# Mutating a nanobody against phosphoribosyl-ATP pyrophosphatase

The target is phosphoribosyl-ATP pyrophosphatase: MTSSSTILQRLTQTIEARKSADPAHSYIAKLLSSNEDKVLKKIAEEAAETIMACKDNDREQIIYETADLWFHCLIMLARHDISPEAILSELERREGVSGIEEKLSRSQNQPEPTKAE

The starting nanobody, numbered sequentially rather than by an antibody scheme: QVQLQESGGGLVQAGGSLRLSCAASGNYFEYLEYGWYRQAPGKEREFVAGIYKDDTNYADSVKGRFTISRDNAKNTVYLQMNSLKPEDTAVYYCAAISLYTLKPYWGQGTQVTVSS

The predicted pose of the binder on its target:
């Protein structure tokens, strides 16, 4: 990484700053402090909007709704004190475990001449 | 950059109604929470109402009397003010706030005066 902060780090800081804000004055603070069903409902709604954008074959709308869905997921994670880096680490773990298992399987069954990487 | 222009203020008798408008220029509306704030002479600016998409919030002092709404085709946010009281007298400001950076943008304000 060539930057001192990533977009995920900056968004995390923004969301954390709203944990102490008045929920009557801030959408993010409202989602952080109210009944959790409120943010969970928003996630379901944004997922439906993403689906509709895909059915419309609208590239700009797909990007917009997917970003909005992801942002609401970040708010949900913040309610549980889970950083987005934890999600990235889990995905990296799945990538490494699959690769390790594939390599072990190849060495047990003799090298295949046609597959690389 | 977002620019906001309020209109619709004026003088009205107690019990009356006014509708404020806030026209937003530029292509930034999809990432912004919009709101109305007010400042009476000698007081701090206070929150009145906010809207993000179809999610709305109101200060307790205006619930049931004021309604915030938006028209995405016109990039305009409205504040319908009913059952006005002299205590509602203030300069009303439109604001837009980025959900992603929390950077605020402010209009110049419009005067609302409610006479007894």
């Amino acid at each position: 990484m060539t930057s001192s902060s990533t977009i995920l780090q900056r968004l995390t800081q923004t969301i954390e700053a709203r944990k102490s804000a008045d929920p009557a004055h801030s959408y993010i603070a409202k989602l952080l402090s109210s009944n959790e069903d409120k943010v969970l409902k928003k996630i379901a709604e944004e997922a439906a909007e993403t689906i509709m954008a895909c059915k419309d074959n609208d590239r700009e709308q797909i990007i917009y709704e997917t970003a909005d869905l992801w942002f609401h997921c970040l708010i949900m994670l913040a309610r549980h004190d889970i950083s987005p880096e934890a999600i990235l680490s889990e995905l990296e773990r799945r990538e490494g475990v699959s690769g390790i298992e594939e390599k072990l399987s190849r060495s047990q069954n003799q090298p295949e001449p046609t597959k690389a990487e | 950059q977002v620019q906001l222009q309020e209109s619709g203020g004026g003088l009205v008798q107690a019990g009356g109604s006014l509708r404020l408008s806030c026209a937003a220029s530029g292509n930034y509306f999809e990432y912004l929470e919009y709101g109305w704030y007010r400042q009476a002479p000698g007081k701090e600016r206070e929150f009145v109402a906010g809207i993000y998409k179809d999610d709305t919030n109101y200060a307790d002092s205006v619930k049931g009397r004021f309604t915030i709404s938006r028209d995405n085709a016109k990039n305009t946010v409205y504040l319908q003010m009913n059952s006005l009281k002299p205590e509602d007298t203030a300069v009303y400001y439109c604001a837009a706030i980025s959900l992603y950076t929390l950077k605020p943008y402010w209009g110049q304000g419009t005067q609302v005066t409610v006479s007894s």

Every structure here, and every verdict on whether binding rises, falls or holds, is computed rather than measured.

Step 1. The first variant is Y31H/Y52A/K53S/I97T. The binder's Tyr31 rests against target Tyr64, while its Tyr52 lies on target Tyr27 and hydrogen-bonds to Asp68. Binder Lys53 forms salt bridges with target Glu46 and Asp68, and binder Ile97 only grazes target Arg18. Here's what the set does in the prediction: it lowers affinity sharply. No reliable bound structure emerges. Losing a large ring and a positive charge beside the target's acidic residues is a plausible cause, though no single mutation can be blamed.

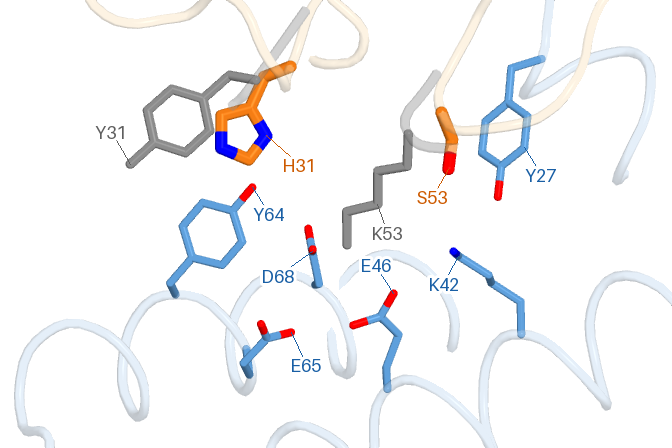
K53S and Y31H, with old side chains in gray, new ones in orange and target residues, including Glu46, Tyr64 and Asp68, in blue. In every panel, a dashed line is a polar contact in that particular model; the discussion ignores those that don't recur across predictions.

Step 2. Y31R changes only the CDR1 tyrosine that leans on target Tyr64. The predicted binding call is a loss, and the starting sequence remains the working design. The arginine's contacts are unknown because the complex cannot be modelled with confidence. A flexible, charged side chain may be a poor replacement for a ring that covers an aromatic surface.

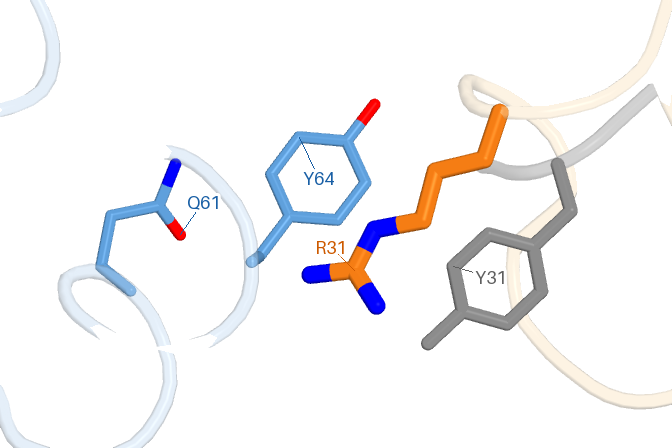
Y31R with target Gln61 and Tyr64.

Step 3. Next comes E33Q/Y52S/I97N/L102N. Binder Glu33 touches target Tyr27 and hydrogen-bonds to its backbone, and binder Tyr52 bridges target Tyr27 and Asp68. In CDR3, Ile97 brushes the target's Arg18, and Leu102 sits against its Thr14 and Arg18. There is reason to expect that these mutations make binding much weaker. The model finds no convincing placement for the variant. Altering Glu33 and Tyr52 together may loosen the hold on target Tyr27, but the CDR3 changes could also contribute.

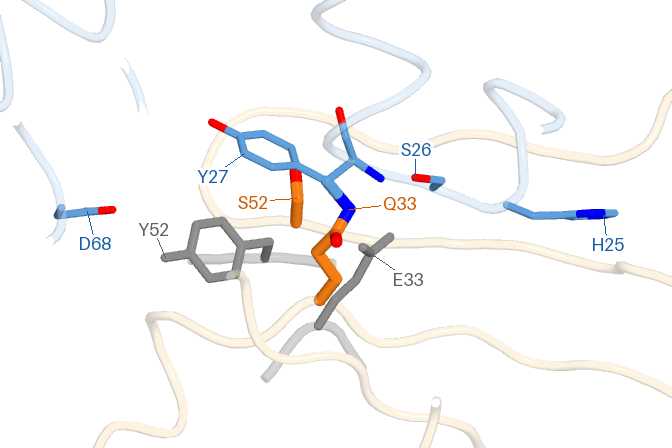
E33Q and Y52S with target His25, Ser26, Tyr27 and Asp68.

Step 4. K53R/N57W alters CDR2, where Lys53 pairs with target Glu46 and Asp68, and Asn57 touches and hydrogen-bonds to target Lys30. With this pair, the nanobody likely ranks above the working design as a binder, so both mutations are carried forward. Arg53 keeps the old salt bridges, adds target Glu65 and lies against Tyr64. Trp57 covers target Tyr27 and Lys30 and hydrogen-bonds to the backbone of Ala24. Nearby, binder Asp55 settles against target Lys42, while Asp55 and binder Thr56 lose their polar links to target Lys30. Arginine's broad charged tip suits a cluster of carboxylates, and tryptophan can bury more surface than asparagine, so either or both may explain the gain.

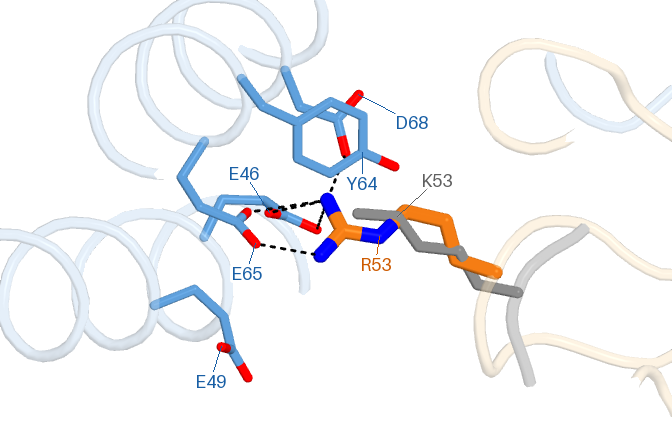
K53R with target Glu46, Glu49, Tyr64, Glu65 and Asp68.

Step 5. In Y52M/W57E/L99I/L102E, the binder's Tyr52 and Trp57 both start out on target Tyr27, with Tyr52 also bonded to Asp68 and Trp57 reaching Ala24 and Lys30. Binder Leu99 nestles among target Tyr27, Ile28 and Phe71, and binder Leu102 meets Thr14 and Arg18. Per the model, the combination probably impairs recognition of the target severely. It yields no trustworthy pose. The glutamates might look like partners for target Lys30 and Arg18, but any such benefit seems outweighed, perhaps by the loss of rings and nonpolar surface around Tyr27.

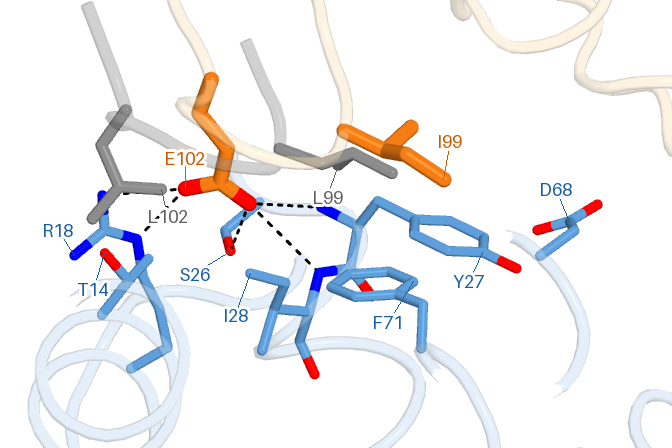
L102E and L99I with target Thr14, Arg18, Tyr27, Ile28 and Phe71.

Step 6. Y28N/E30Q/Y31I/T101N mostly concerns CDR1. Binder Glu30 and Tyr31 both contact target Tyr64, with Glu30 adding a hydrogen bond through the backbone. Binder Tyr28 has no consistent partner, and Thr101 in CDR3 hardly reaches target Thr14. Here's what these mutations are predicted to do: they raise affinity, and all of them join the working design. Gln30 and Ile31 keep the same contacts with target Tyr64, Asn28 stays free and Asn101 remains marginal, so the contacts do not explain the gain. Removing a negative charge near the target's acidic patch is one possibility. Position 31 evidently does not need a ring.

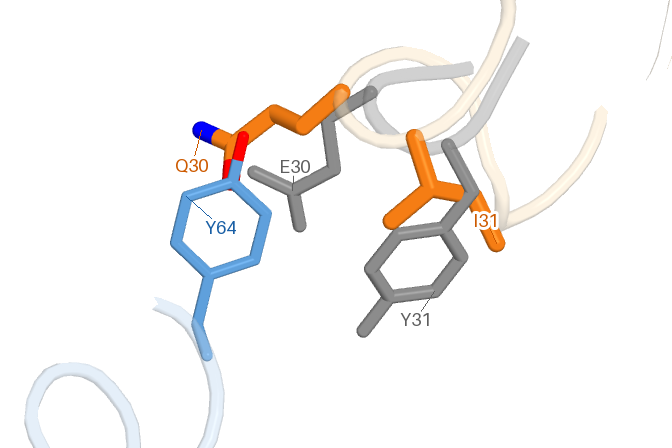
E30Q and Y31I with target Tyr64.

Step 7. I97L swaps one isomer for another at a CDR3 position that just skims target Arg18. The computed binding call is a large loss, so Ile97 stays. Leu97 does make fuller contact with Arg18, binder Asn101 gains a backbone hydrogen bond to that same residue, and binder Leu102 reaches target Ala17. However, binder Tyr100 loses its backbone hydrogen bond to target Thr14, and binder Gln30 stops packing against target Tyr64. Isoleucine branches closer to the backbone than leucine, and that shape may help hold CDR3 in a favorable position.

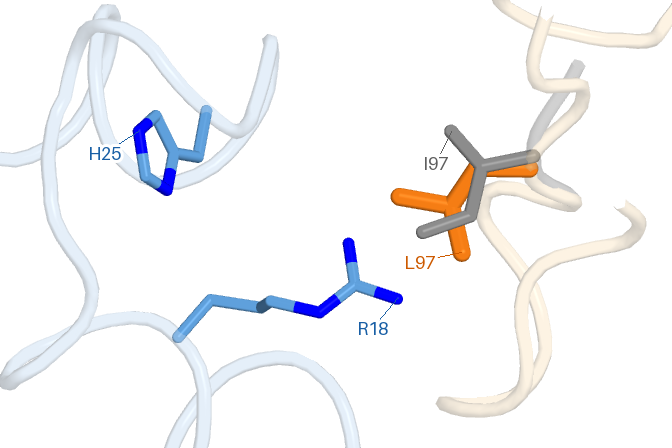
I97L with target Arg18 and His25.

Step 8. L32Y replaces a CDR1 leucine that makes no lasting contact with the target. There is reason to expect that it makes binding stronger, and Tyr32 enters the working design. The tyrosine has no lasting target contact either, and the only other difference is that binder Glu33 loses a contact with target Ser26. The contacts leave this gain unexplained. The larger ring may support the binder's own loops, but that is conjecture.

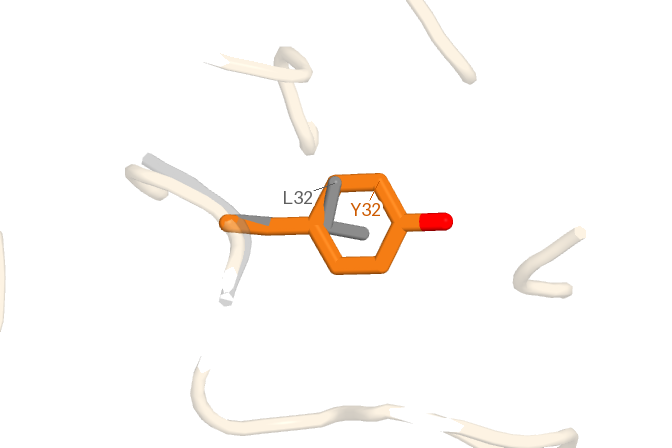
L32Y, with no target residue close enough to be drawn.

Step 9. L102Q puts a polar side chain where the binder's leucine lies against target Thr14 and Arg18. With L102Q, the nanobody likely ranks alongside the working design as a binder, and Leu102 is retained. Gln102 touches the same target residues. Those neighbors are themselves polar, so a neutral side chain of similar length may serve about as well as a hydrophobic one.

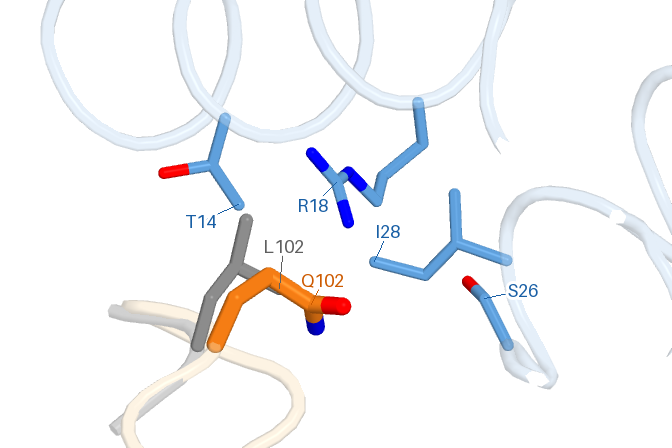
L102Q with target Thr14, Arg18, Ser26 and Ile28.

Step 10. Y52F/R53Y/D55T/Y100W spans CDR2 and CDR3. Binder Tyr52 contacts target Tyr27 and hydrogen-bonds to Asp68, and binder Arg53 engages Glu46, Glu65, Asp68 and Tyr64. Binder Asp55 lies on target Tyr27 and pairs with Lys42, while binder Tyr100 meets Leu11 and Phe71 and makes a backbone hydrogen bond to Thr14. Per the model, this set probably damages recognition badly. No dependable complex is predicted. The variant gives up the hydroxyl at 52 and the charges at 53 and 55, which could dismantle CDR2's polar network whatever the bulkier Trp100 does.

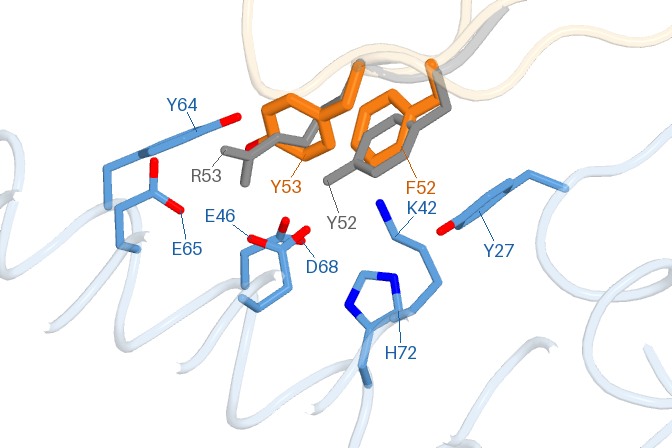
R53Y and Y52F, laid onto the earlier design's pose, with target Tyr27, Glu46, Glu65 and Asp68.

Step 11. Q30E/R53K/S98N/K103E restores the starting residues at binder position 30, which touches target Tyr64, and position 53, which faces the acidic cluster. It also changes Ser98 and Lys103 in CDR3, neither of which has a regular target partner. Here's the modelled effect on this binder: affinity drops. Glu30 and Lys53 preserve their predecessors' contacts, Lys53 even adds a salt bridge to target Glu49, and Asn98 and Glu103 remain out of contact. Yet binder Ile31 slips off target Tyr64 and binder Leu99 off target Phe71. That lost packing, or the binder's more negative charge, may outweigh the added salt bridge.

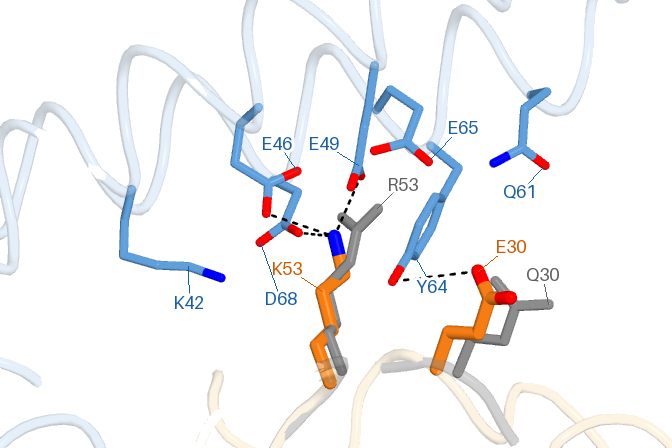
R53K and Q30E with target Glu46, Glu49, Tyr64, Glu65 and Asp68.

Step 12. W57H/L102P changes the binder tryptophan covering target Tyr27 and Lys30, along with the leucine on target Thr14 and Arg18. The call on predicted binding is a loss. His57 only brushes target Ala24, Ser26 and Lys30, Pro102 keeps Thr14 but lets go of Arg18, and binder Ile31 loses target Tyr64. The smaller side chains probably leave too much surface uncovered, and proline may also strain CDR3.

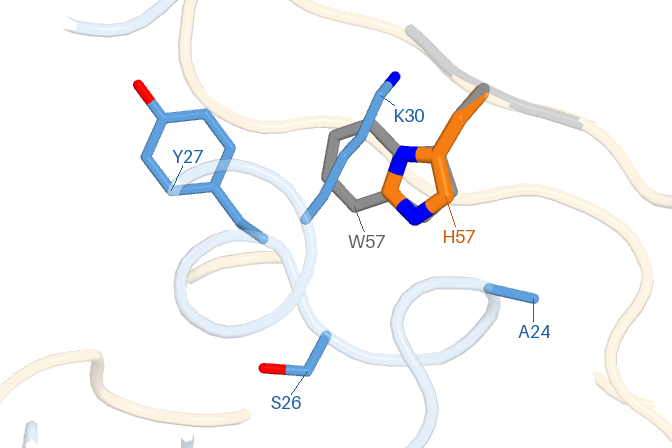
W57H with target Ala24, Ser26, Tyr27 and Lys30.

Step 13. D55E/L99F enlarges two binder residues. Asp55 touches target Tyr27 and pairs with Lys42, and Leu99 sits among target Tyr27, Ile28 and Phe71. There is reason to expect much weaker binding from this pair. Glu55 stays on Tyr27 but trades Lys42 for target Lys30 and Lys38. Phe99 keeps the leucine's partners and adds a backbone hydrogen bond to target Thr14, while binder Tyr100 loses target Phe71. Both sites may be sensitive to size, with the longer acid overshooting Lys42 and the new ring crowding its neighbor.

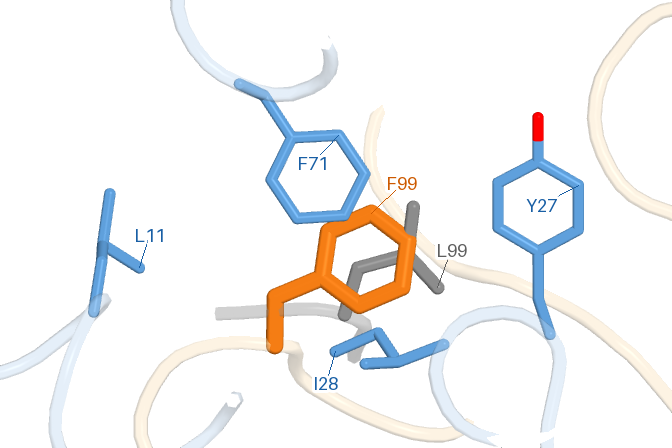
L99F with target Leu11, Tyr27, Ile28 and Phe71.

Step 14. Q30I/Y52T/D55L/Y100V introduces branched side chains across the binder's loops. Beforehand, Gln30 contacts the target's Tyr64, Tyr52 its Tyr27 and Asp68, Asp55 its Tyr27 and Lys42, and Tyr100 its Leu11, Thr14 and Phe71. With these mutations, the nanobody likely ranks far below the working design as a binder. Its position on the target is left uncertain. Threonine and valine probably cannot fill the space the tyrosines occupied, and leucine offers target Lys42 no countercharge.

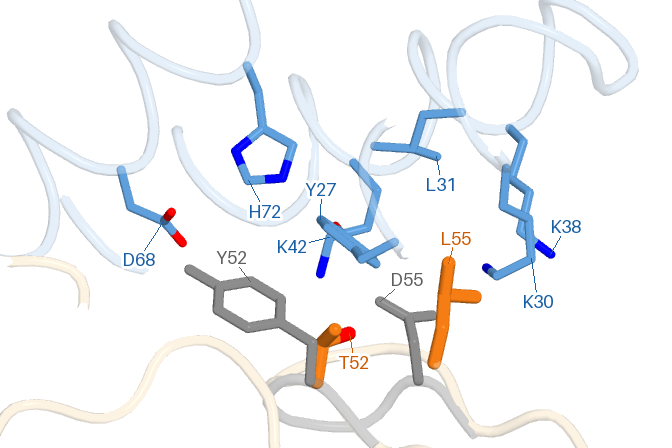
Y52T and D55L, laid onto the earlier design's pose, with target Tyr27, Lys42 and Asp68.

Step 15. I31R/R53K/D55S/W57N alters the binder's Ile31 on target Tyr64, its Arg53 at the acidic cluster, its Asp55 by target Tyr27 and Lys42, and its Trp57 over target Tyr27 and Lys30. Per the model, recognition is probably heavily impaired. Lys53 reproduces the arginine's contacts, but Arg31 scarcely meets Tyr64 and Ser55 keeps only Tyr27. Asn57 touches target Ala24 and hydrogen-bonds to Lys30, leaving Tyr27 behind. The lost salt bridge and thinner packing are likely contributors, and the weak contact of Arg31 fits step 2.

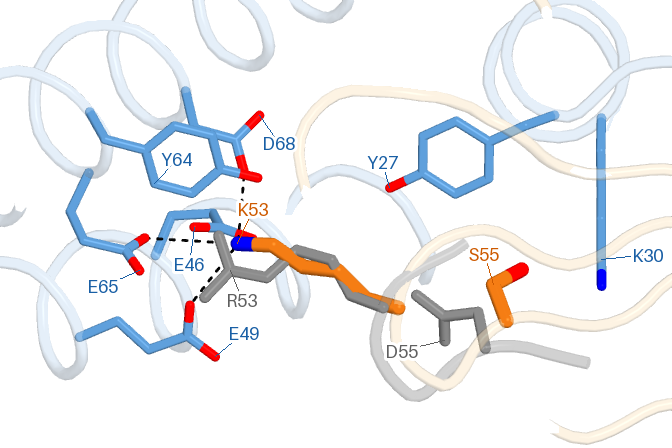
R53K and D55S with target Tyr27, Lys30, Glu46, Glu65 and Asp68.

Step 16. R53M/D55E/L99R/Y100F changes the binder's Arg53, paired with target Glu46, Glu65 and Asp68, and its Asp55, paired with target Lys42. It also changes binder Leu99 and Tyr100, which together cover target Leu11, Tyr27, Ile28 and Phe71. Here's what the model expects: affinity falls steeply. No credible binding arrangement is found. A likely reason is that the variant removes a positive charge from an acidic site and places one in a hydrophobic site. The milder D55E and Y100F cannot be judged separately.

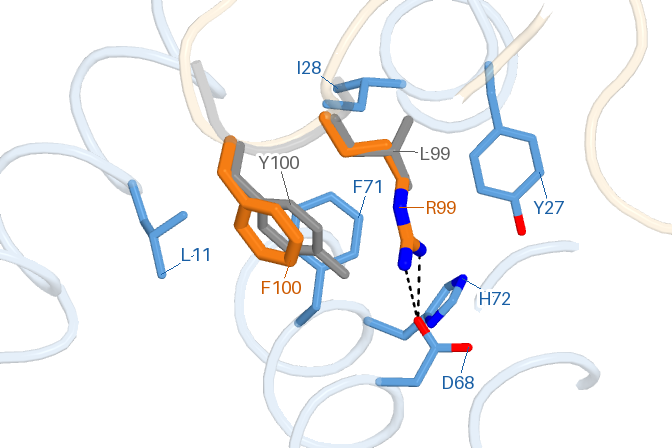
L99R and Y100F with target Leu11, Tyr27, Ile28 and Phe71.

Step 17. D55R reverses the charge of the CDR2 aspartate that rests on target Tyr27 and forms a salt bridge with Lys42. The predicted call against the target is a large loss, so Asp55 stays. The model cannot place the variant with confidence. Arginine would probably repel Lys42 and need more room than aspartate, and here no other mutation shares the responsibility.

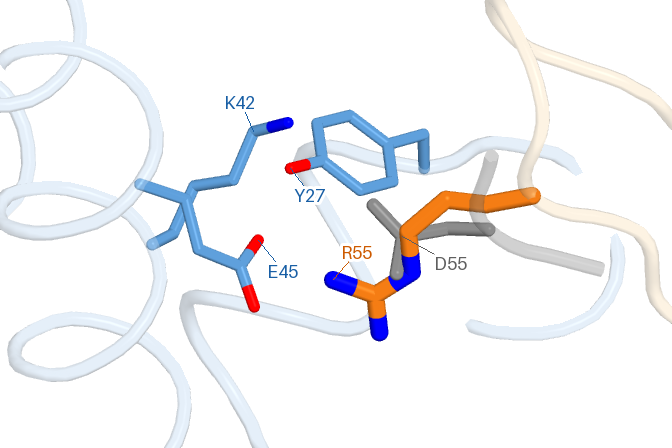
D55R with target Tyr27, Lys42 and Glu45.

The best design overall is the one reached in step 8, carrying Y28N/E30Q/Y31I/L32Y/K53R/N57W/T101N. It is predicted to bind far better than the starting nanobody, although confidence in its modelled interface is only moderate.

Its sequence is: QVQLQESGGGLVQAGGSLRLSCAASGNNFQIYEYGWYRQAPGKEREFVAGIYRDDTWYADSVKGRFTISRDNAKNTVYLQMNSLKPEDTAVYYCAAISLYNLKPYWGQGTQVTVSS

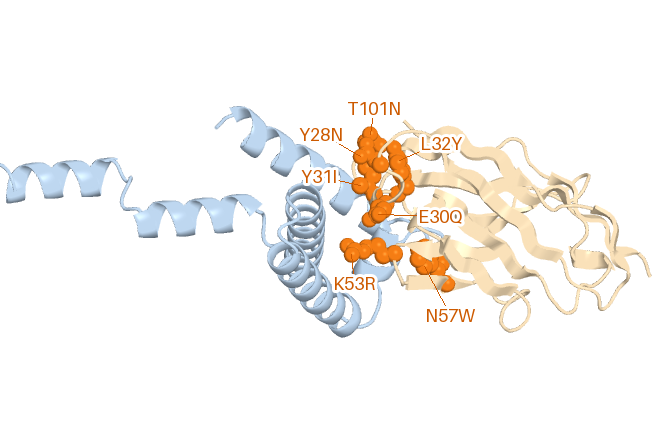
The final complex, with the target in pale blue, the binder in pale orange and side chains that differ from the start as orange spheres.

So what does this target want? The predictions favor a binder that surrounds target Tyr27, here with Glu33, Tyr52, Asp55, Trp57 and Leu99. In CDR2, they favor a hydroxyl-bearing ring at 52 to reach target Asp68, a positive residue at 53 for Glu46, Glu65 and Asp68, a short acid at 55 for Lys42, and a broad ring at 57 over Tyr27 and Lys30. Arginine at 53 is the best design's choice, though lysine makes similar contacts. Of these preferences, only the one at 55 was probed by a lone mutation.

In CDR3, the predictions favor Leu99 and Tyr100 against the hydrophobic patch of target Leu11, Ile28 and Phe71, again judging from combined mutations. Isoleucine is preferred over leucine at 97, while 102 accepts leucine or glutamine. In CDR1, the favored design sets uncharged Gln30 and Ile31 against target Tyr64, and tyrosine at 32 helps without steadily touching the target.

The predictions argue against arginine at binder positions 31 and 55, and more tentatively against shrinking the rings at 52, 57 and 100, neutralizing 53, or adding bulk or charge at 99. They also caution against chasing new contacts at the expense of existing ones, since several variants gain a hydrogen bond or salt bridge and are still predicted to bind less well.